The target is the citrate lyase acyl carrier protein of Propionibacterium acidifaciens.

Target sequence: MSAVNAGSQLSGDVLVEIRSSSSVSVRVISPLGDQAERLIRELVNETLTQRGIDNVRIKILDNAASEWAVRARLATAFRRWREQGAPHD

Starting binder sequence: DLRARIQSLKDQAEDFKVLIEELDDDEDDDELDEVLYSLSELMRQIDETDAKLDDEDDETLRAELSSARRKLRRIESTYQAKLRRRRRRRQ

Folding the sequences together gives this model.
Amino acid sequence: MSAVNAGSQLSGDVLVEIRSSSSVSVRVISPLGDQAERLIRELVNETLTQRGIDNVRIKILDNAASEWAVRARLATAFRRWREQGAPHD
Amino acid sequence: DLRARIQSLKDQAEDFKVLIEELDDDEDDDELDEVLYSLSELMRQIDETDAKLDDEDDETLRAELSSARRKLRRIESTYQAKLRRRRRRRQ
Repeated sequence: MSAVNAGSQLSGDVLVEIRSSSSVSVRVISPLGDQAERLIRELVNETLTQRGIDNVRIKILDNAASEWAVRARLATAFRRWREQGAPHD
Repeated sequence: DLRARIQSLKDQAEDFKVLIEELDDDEDDDELDEVLYSLSELMRQIDETDAKLDDEDDETLRAELSSARRKLRRIESTYQAKLRRRRRRRQ
């Protein structure tokens, strides 16, 4: 089971990587600093709760993406992850 | 790299299209306005890229950027029509 990706690190974009895990882990890096990282982490945690997901490791490399760009890339990454399957116990 | 930039813009437009199709009537007005802002930001990035292509002689990249612009305009028009229908129902 390999990681899935959506997006890029180009300016105005965000790279989202998702892989299966036994627990939840979210790592966010943004050149805009800690407050931007906290806001993106909140978006990710909200999305995980809404979708009922508790078994992923997520890495987000932001480069000044808008909030909806982050949401759009997250949605695509989760869709790809789900389509790949999550057979781990 | 302008090629990578144009591909990123095309991919973002597709991701936005899918996200907008999943939005329902329960979203509040502030979130709906933020979608319009994000679409306009993507259009601005296309304009900036277009200006950089004026210094290049690459008609293939210009055609790909024009295609991305047309796709975003269609997405924006569809979304604005959706907002107008929502506002009529709420009157």

Every structure and binding outcome here is a computed prediction, with no laboratory measurement behind it.

The first candidate changes the binder's R to E at position 5, D to N at 15 and L to Q at 23. These first-helix residues have no known partners, since the starting design cannot be placed reliably on the target. What does this do to predicted affinity? It lowers it. The candidate cannot be placed either, so the starting design remains the current lead.

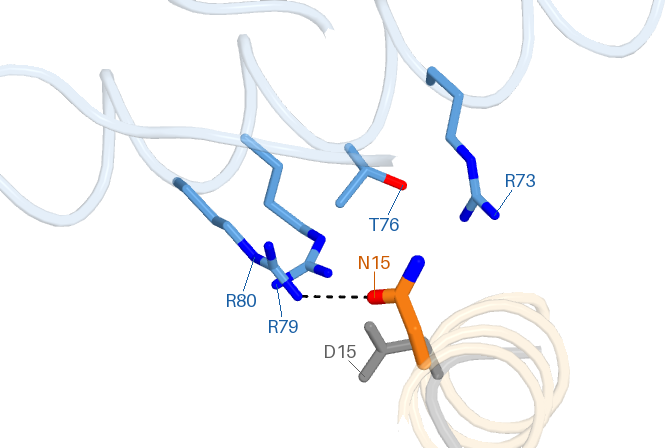
D to N at position 15, overlaid near target R73, T76, R79 and R80, with the old side chain gray, the new one orange and the target's residues blue. In every panel, a dashed line is a polar contact in that particular model; the text follows the consensus of the predictions, so the two can differ.

Take Q to V at position 12 and L to I at 19 in the first helix, with E to Y at 31 in the second, all without established contacts. Is that a gain or a loss for predicted binding? Seemingly a loss. No dependable pose emerges to explain it.

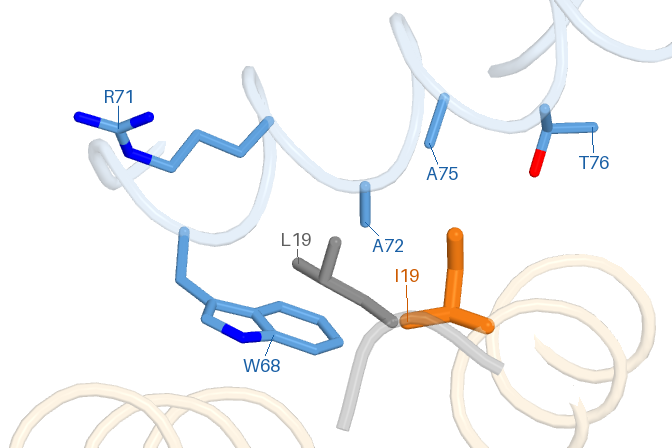
L to I at position 19, with target W68, R71, A72, A75 and T76.

Now Q to E at position 12 comes alone, still with no known partner. Is it true that this candidate and the current lead should bind about equally? No, the candidate is predicted to bind worse. The added negative charge may be unwelcome, but the placement is too uncertain to tell.

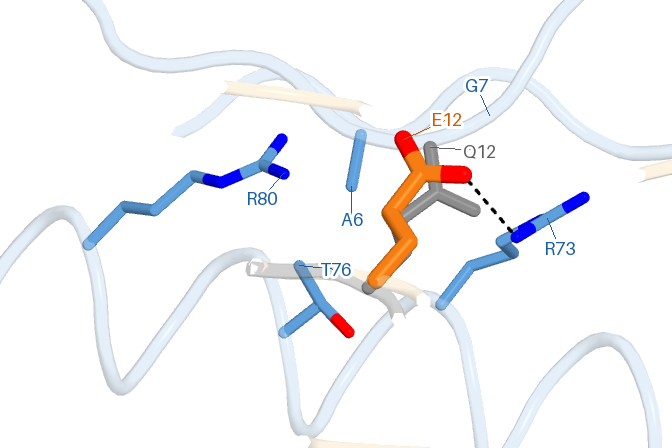
Q to E at position 12, overlaid near target A6, G7, R73, T76 and R80.

What does D to S at position 11, another first-helix residue without a known partner, do to predicted affinity? It raises it greatly, and this candidate becomes the current lead. The binder now has a defined pose, with its S11 hydrogen bonding to target R73. Aspartate might seem the natural match for arginine, so the advantage probably lies in how the small, neutral serine fits.

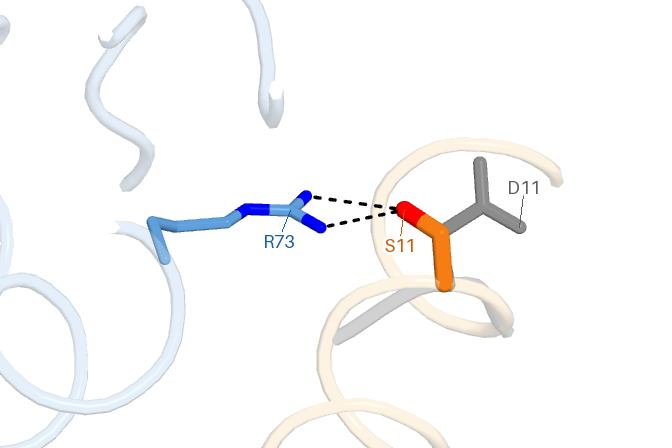
D to S at position 11, with target R73.

Binder L83, in the third helix, has no lasting contact with the target. Would you call L to R at position 83 a gain or a loss? The prediction is a loss. The arginine finds no partner, and far along the chain, binder R5 stops resting against target S11. Any link between the two is unclear.

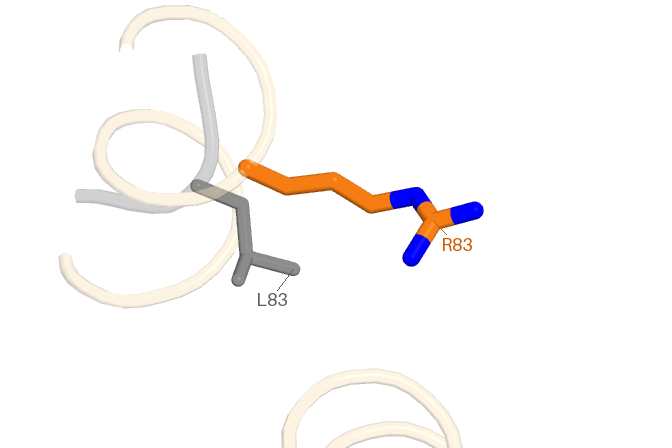
L to R at position 83, overlaid, with no target residue close enough to draw.

Next come S to G at position 8, Q to E at 12 and E to A at 22. Binder S8 hydrogen bonds to target D13 and shares a backbone hydrogen bond with R73, Q12 lies against both, and E22 grazes target R79. True or false, predicted binding stays about equal? False, it is far worse, and the pose becomes unreliable. Glycine may loosen the helix and glutamate may repel D13, though the effects cannot be separated.

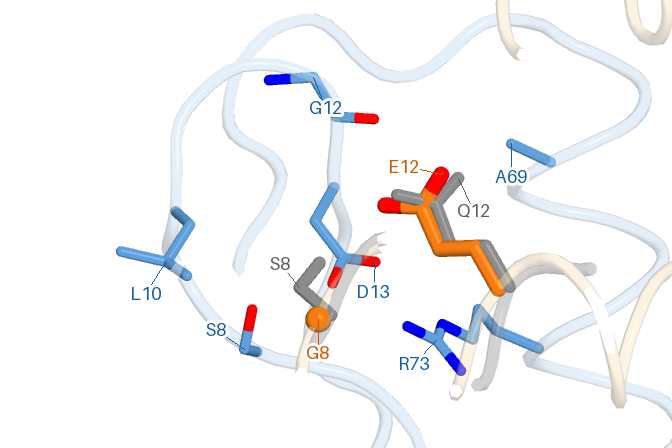
Q to E at position 12 and S to G at 8, overlaid near target G12, D13, A69 and R73.

What happens to computed affinity with just S to A at position 8, where the serine bonds to target D13 and R73? It falls. The alanine only brushes those residues and target S8 and L10. Binder Q12 gains a hydrogen bond to the backbone of target G12, but in this design that apparently fails to repay the lost bonds.

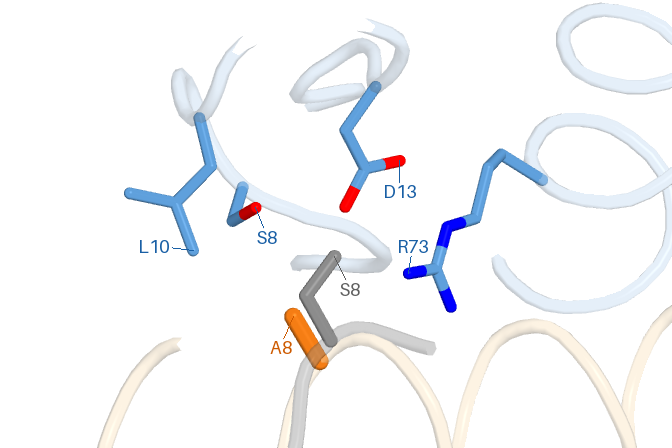
S to A at position 8, with target S8, L10, D13 and R73.

Consider R to F at position 5, S to E at 8 and S to Y at 38. Binder R5 leans on target S11 and bonds to its backbone, binder S8 holds target D13 and R73, and second-helix S38 bonds to target S66 beside W68. Is this a gain or a loss? It looks like a heavy loss in predicted binding, with no trustworthy pose. Bulky rings replace two hydrogen-bonding side chains and an acid lands near D13, and any of these could be responsible.

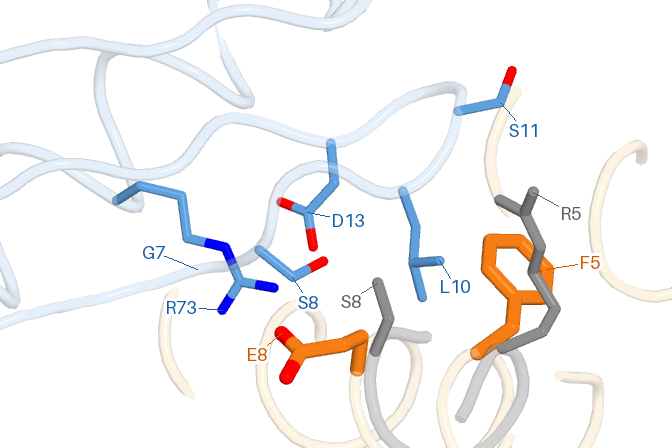
S to E at position 8 and R to F at 5, overlaid near target L10, S11, D13 and R73.

Another candidate combines S to A at position 8, E to D at 22 and L to Q at 72. The serine bonds to target D13 and R73, E22 skims target R79, and third-helix L72 has no regular partner. Should it bind about as well as the current lead? No, it is predicted to bind better, and all three changes carry forward. The pose shifts, with binder D22 forming salt bridges to target R51 and R79, A8 against D13, and Q72 still free. Binder A4 reaches target L10, while R5 releases target S11. Since the alanine hurt on its own, the other changes probably matter, perhaps through the new charge pairing.

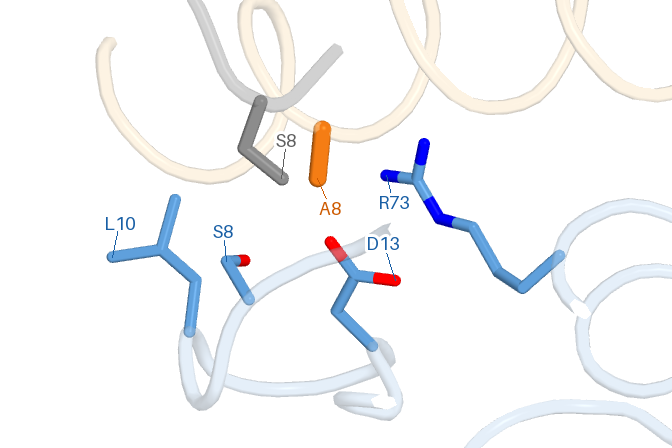
S to A at position 8, with target S8, L10, D13 and R73.

Binder S11 hydrogen bonds to target R73, V18 sits against target A75 and R79, and L19 covers R71, A72 and A75. What do S to Y at position 11, V to E at 18 and L to E at 19 do to predicted affinity? They lower it sharply, leaving no credible pose. Charges are plausibly costly against this alanine-rich stretch of target helix, and tyrosine may be too large for the serine's place.

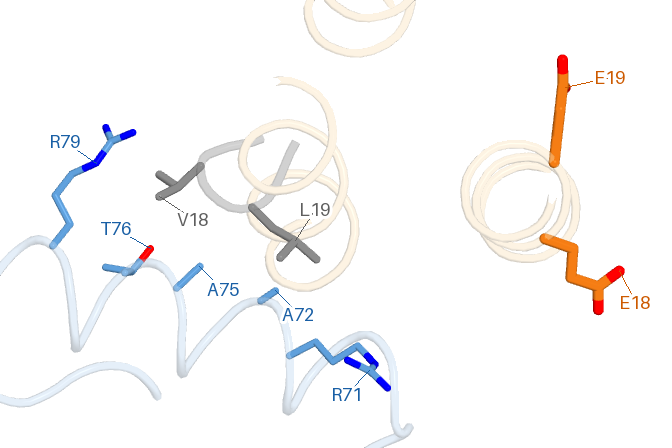
L to E at position 19 and V to E at 18, overlaid near target R71, A72, A75 and R79.

Try V to I at position 18, D to E at 22 and E to L at 41. The valine contacts target A75 and R79, the aspartate pairs with R51 and R79, and second-helix E41 grazes W68. Is that a gain or a loss? Seemingly neither, as predicted binding is a wash, and the current lead stays. The salt bridges vanish, while I18 and L41 only brush target R79 and S66, respectively. In the shifted pose, binder R5 engages target L10 and S11, which may compensate.

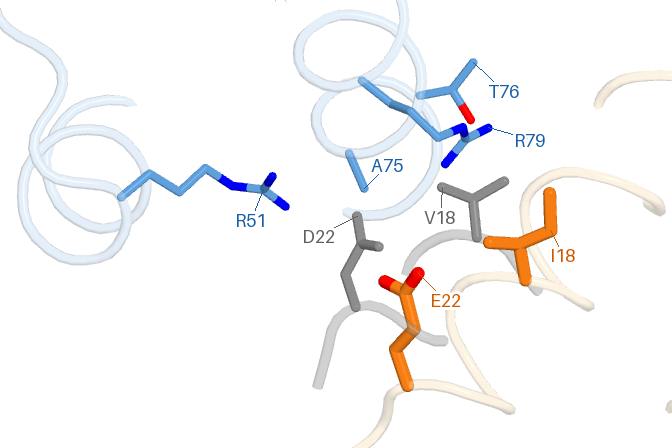
V to I at position 18 and D to E at 22, with target R51, A75, T76 and R79.

Binder S38 and L42, in the second helix, both lie against target W68, while R84 has no stable contact. With S to G at position 38, L to F at 42 and R to N at 84, is binding about equal? No, it is computed to be much worse, and the placement turns uncertain. Glycine could weaken the helix, or phenylalanine could crowd the tryptophan.

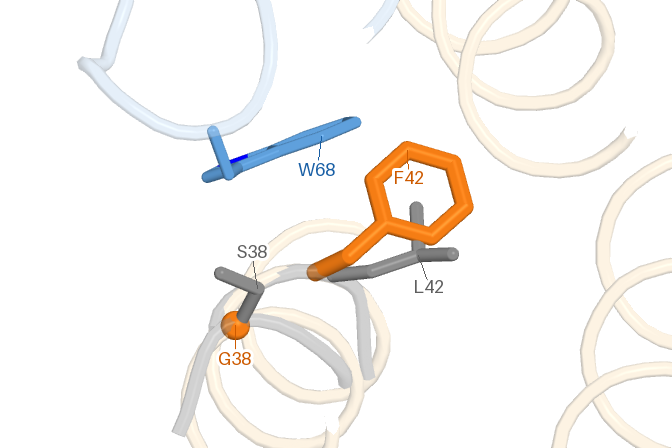
S to G at position 38 and L to F at 42, overlaid near target W68.

What does Y to L at position 79, a third-helix site with no persistent target contact, do to predicted affinity? It lowers it. The leucine finds no partner either, yet the binder moves. Its A4, A8 and Q12 lose their packing on target L10, D13 and W68, respectively, while new contacts form with R73 and A69. The tyrosine may help position the helices indirectly.

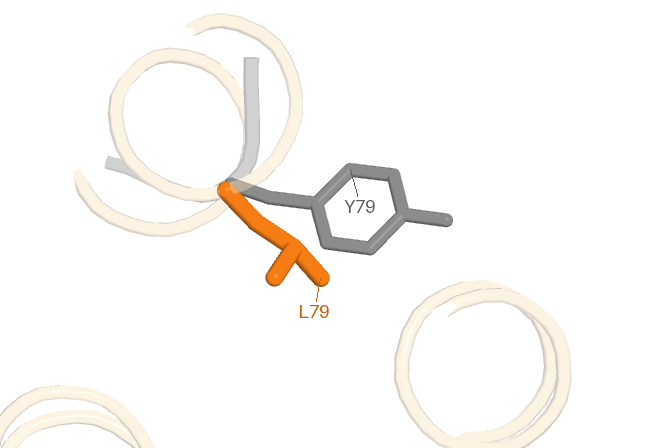
Y to L at position 79, overlaid, with no target residue close enough to draw.

L to R at position 83 returns on the current lead, where the leucine again lacks a steady partner. Is it a gain or a loss here? The prediction is once more a loss. Arginine makes no lasting contact, so the interface offers no explanation, though leucine may suit the binder's own fold better.

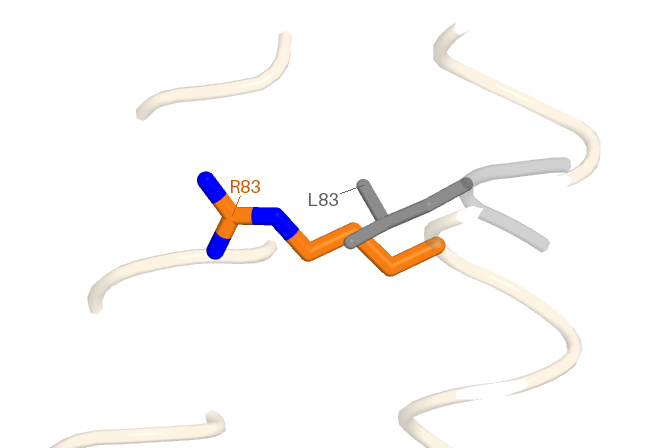
L to R at position 83, with no target residue close enough to draw.

Binder F16, in the first helix, rests on target W68 and A72. True or false, F to N at position 16 leaves predicted binding about equal? False, it is far worse, and no convincing pose survives. This lone change suggests that a small polar amide cannot replace a large nonpolar ring against the tryptophan.

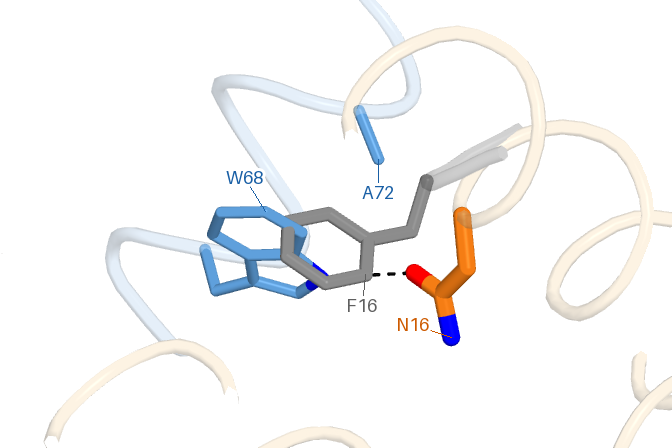
F to N at position 16, with target W68 and A72.

Now take R to E at position 5, Q to L at 12 and E to K at 64. Binder R5 skims target S11 and G12, and third-helix E64 has no steady partner. Binder Q12 bonds to target D13 and the G12 backbone while contacting W68 and A69. What happens to predicted affinity? It rises greatly, and all three changes enter the current lead. Binder L12 nestles against target A69 and R73, E5 brushes L10, and K64 stays free. The pose shifts, bringing binder L19 and L23 onto W68 as A4 and A8 give up packing on L10 and D13. Better nonpolar coverage is a plausible reason, although no change is tested alone.

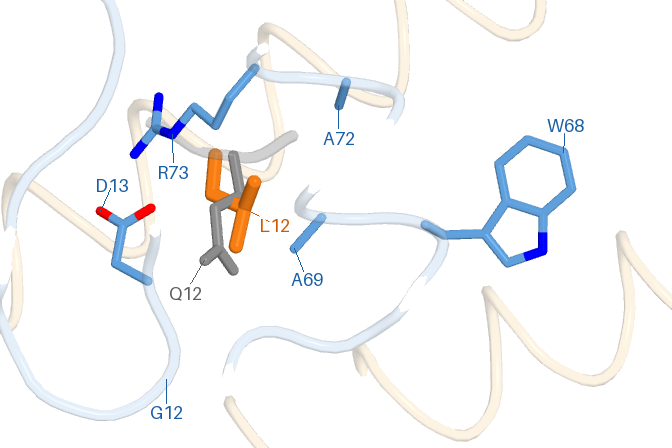
Q to L at position 12, with target G12, D13, W68, A69, A72 and R73.

Binder E5 grazes target L10 and binder S11 bonds to R73. Binder D15 forms a salt bridge with R73, hydrogen bonds to T76 and lies against A72. Are E to H at position 5, S to R at 11 and D to E at 15 a gain or a loss? Seemingly a large loss in predicted binding, with no reliable pose. The new arginine may repel R73, and the longer acid may overshoot its partners.

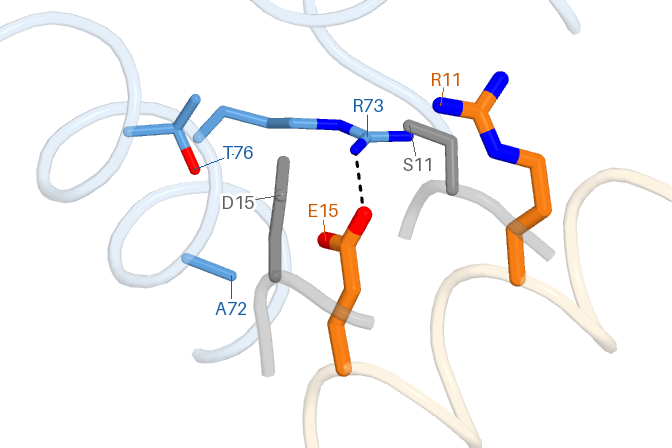
D to E at position 15 and S to R at 11, with target A72, R73 and T76.

The best design overall, predicted to bind far better than the start, carries R to E at position 5, S to A at 8, D to S at 11, Q to L at 12, E to D at 22, E to K at 64 and L to Q at 72.

Final binder sequence: DLRAEIQALKSLAEDFKVLIEDLDDDEDDDELDEVLYSLSELMRQIDETDAKLDDEDDETLRAKLSSARRKQRRIESTYQAKLRRRRRRRQ

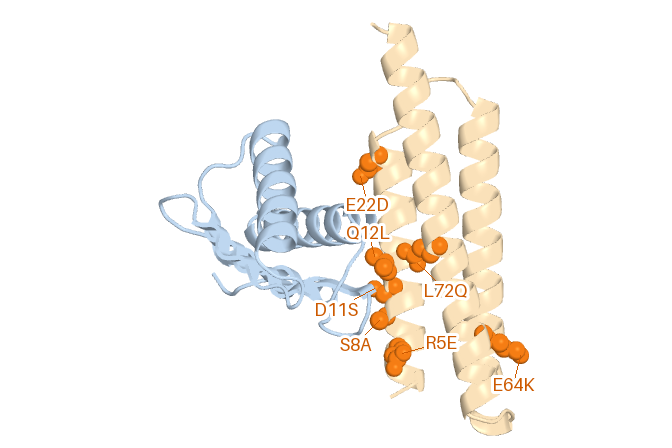
The final complex, with the target pale blue, the binder pale orange and the changed side chains as orange spheres.

The predictions favor a binder that surrounds target W68 with nonpolar side chains and offers R73 polar partners. The first helix does much of this work. Its F16, L19 and L23 cover W68, and L12 lies against A69 and R73. Target R73 is held by a backbone hydrogen bond at binder A8, a small hydroxyl at position 11 and a short acid at 15, which also bonds to target T76. From the third helix, E76, Y79, Q80 and L83 close around W68, with hydrogen bonds from E76 to target S66 and from Q80 to W68.

Single changes argue against aspartate at binder position 11, glutamate at 12, asparagine at 16, leucine at 79 and arginine at 83. Combined changes suggest, less firmly, avoiding bulk at 11, charges at 18 and 19, and glycine in the contacting helices.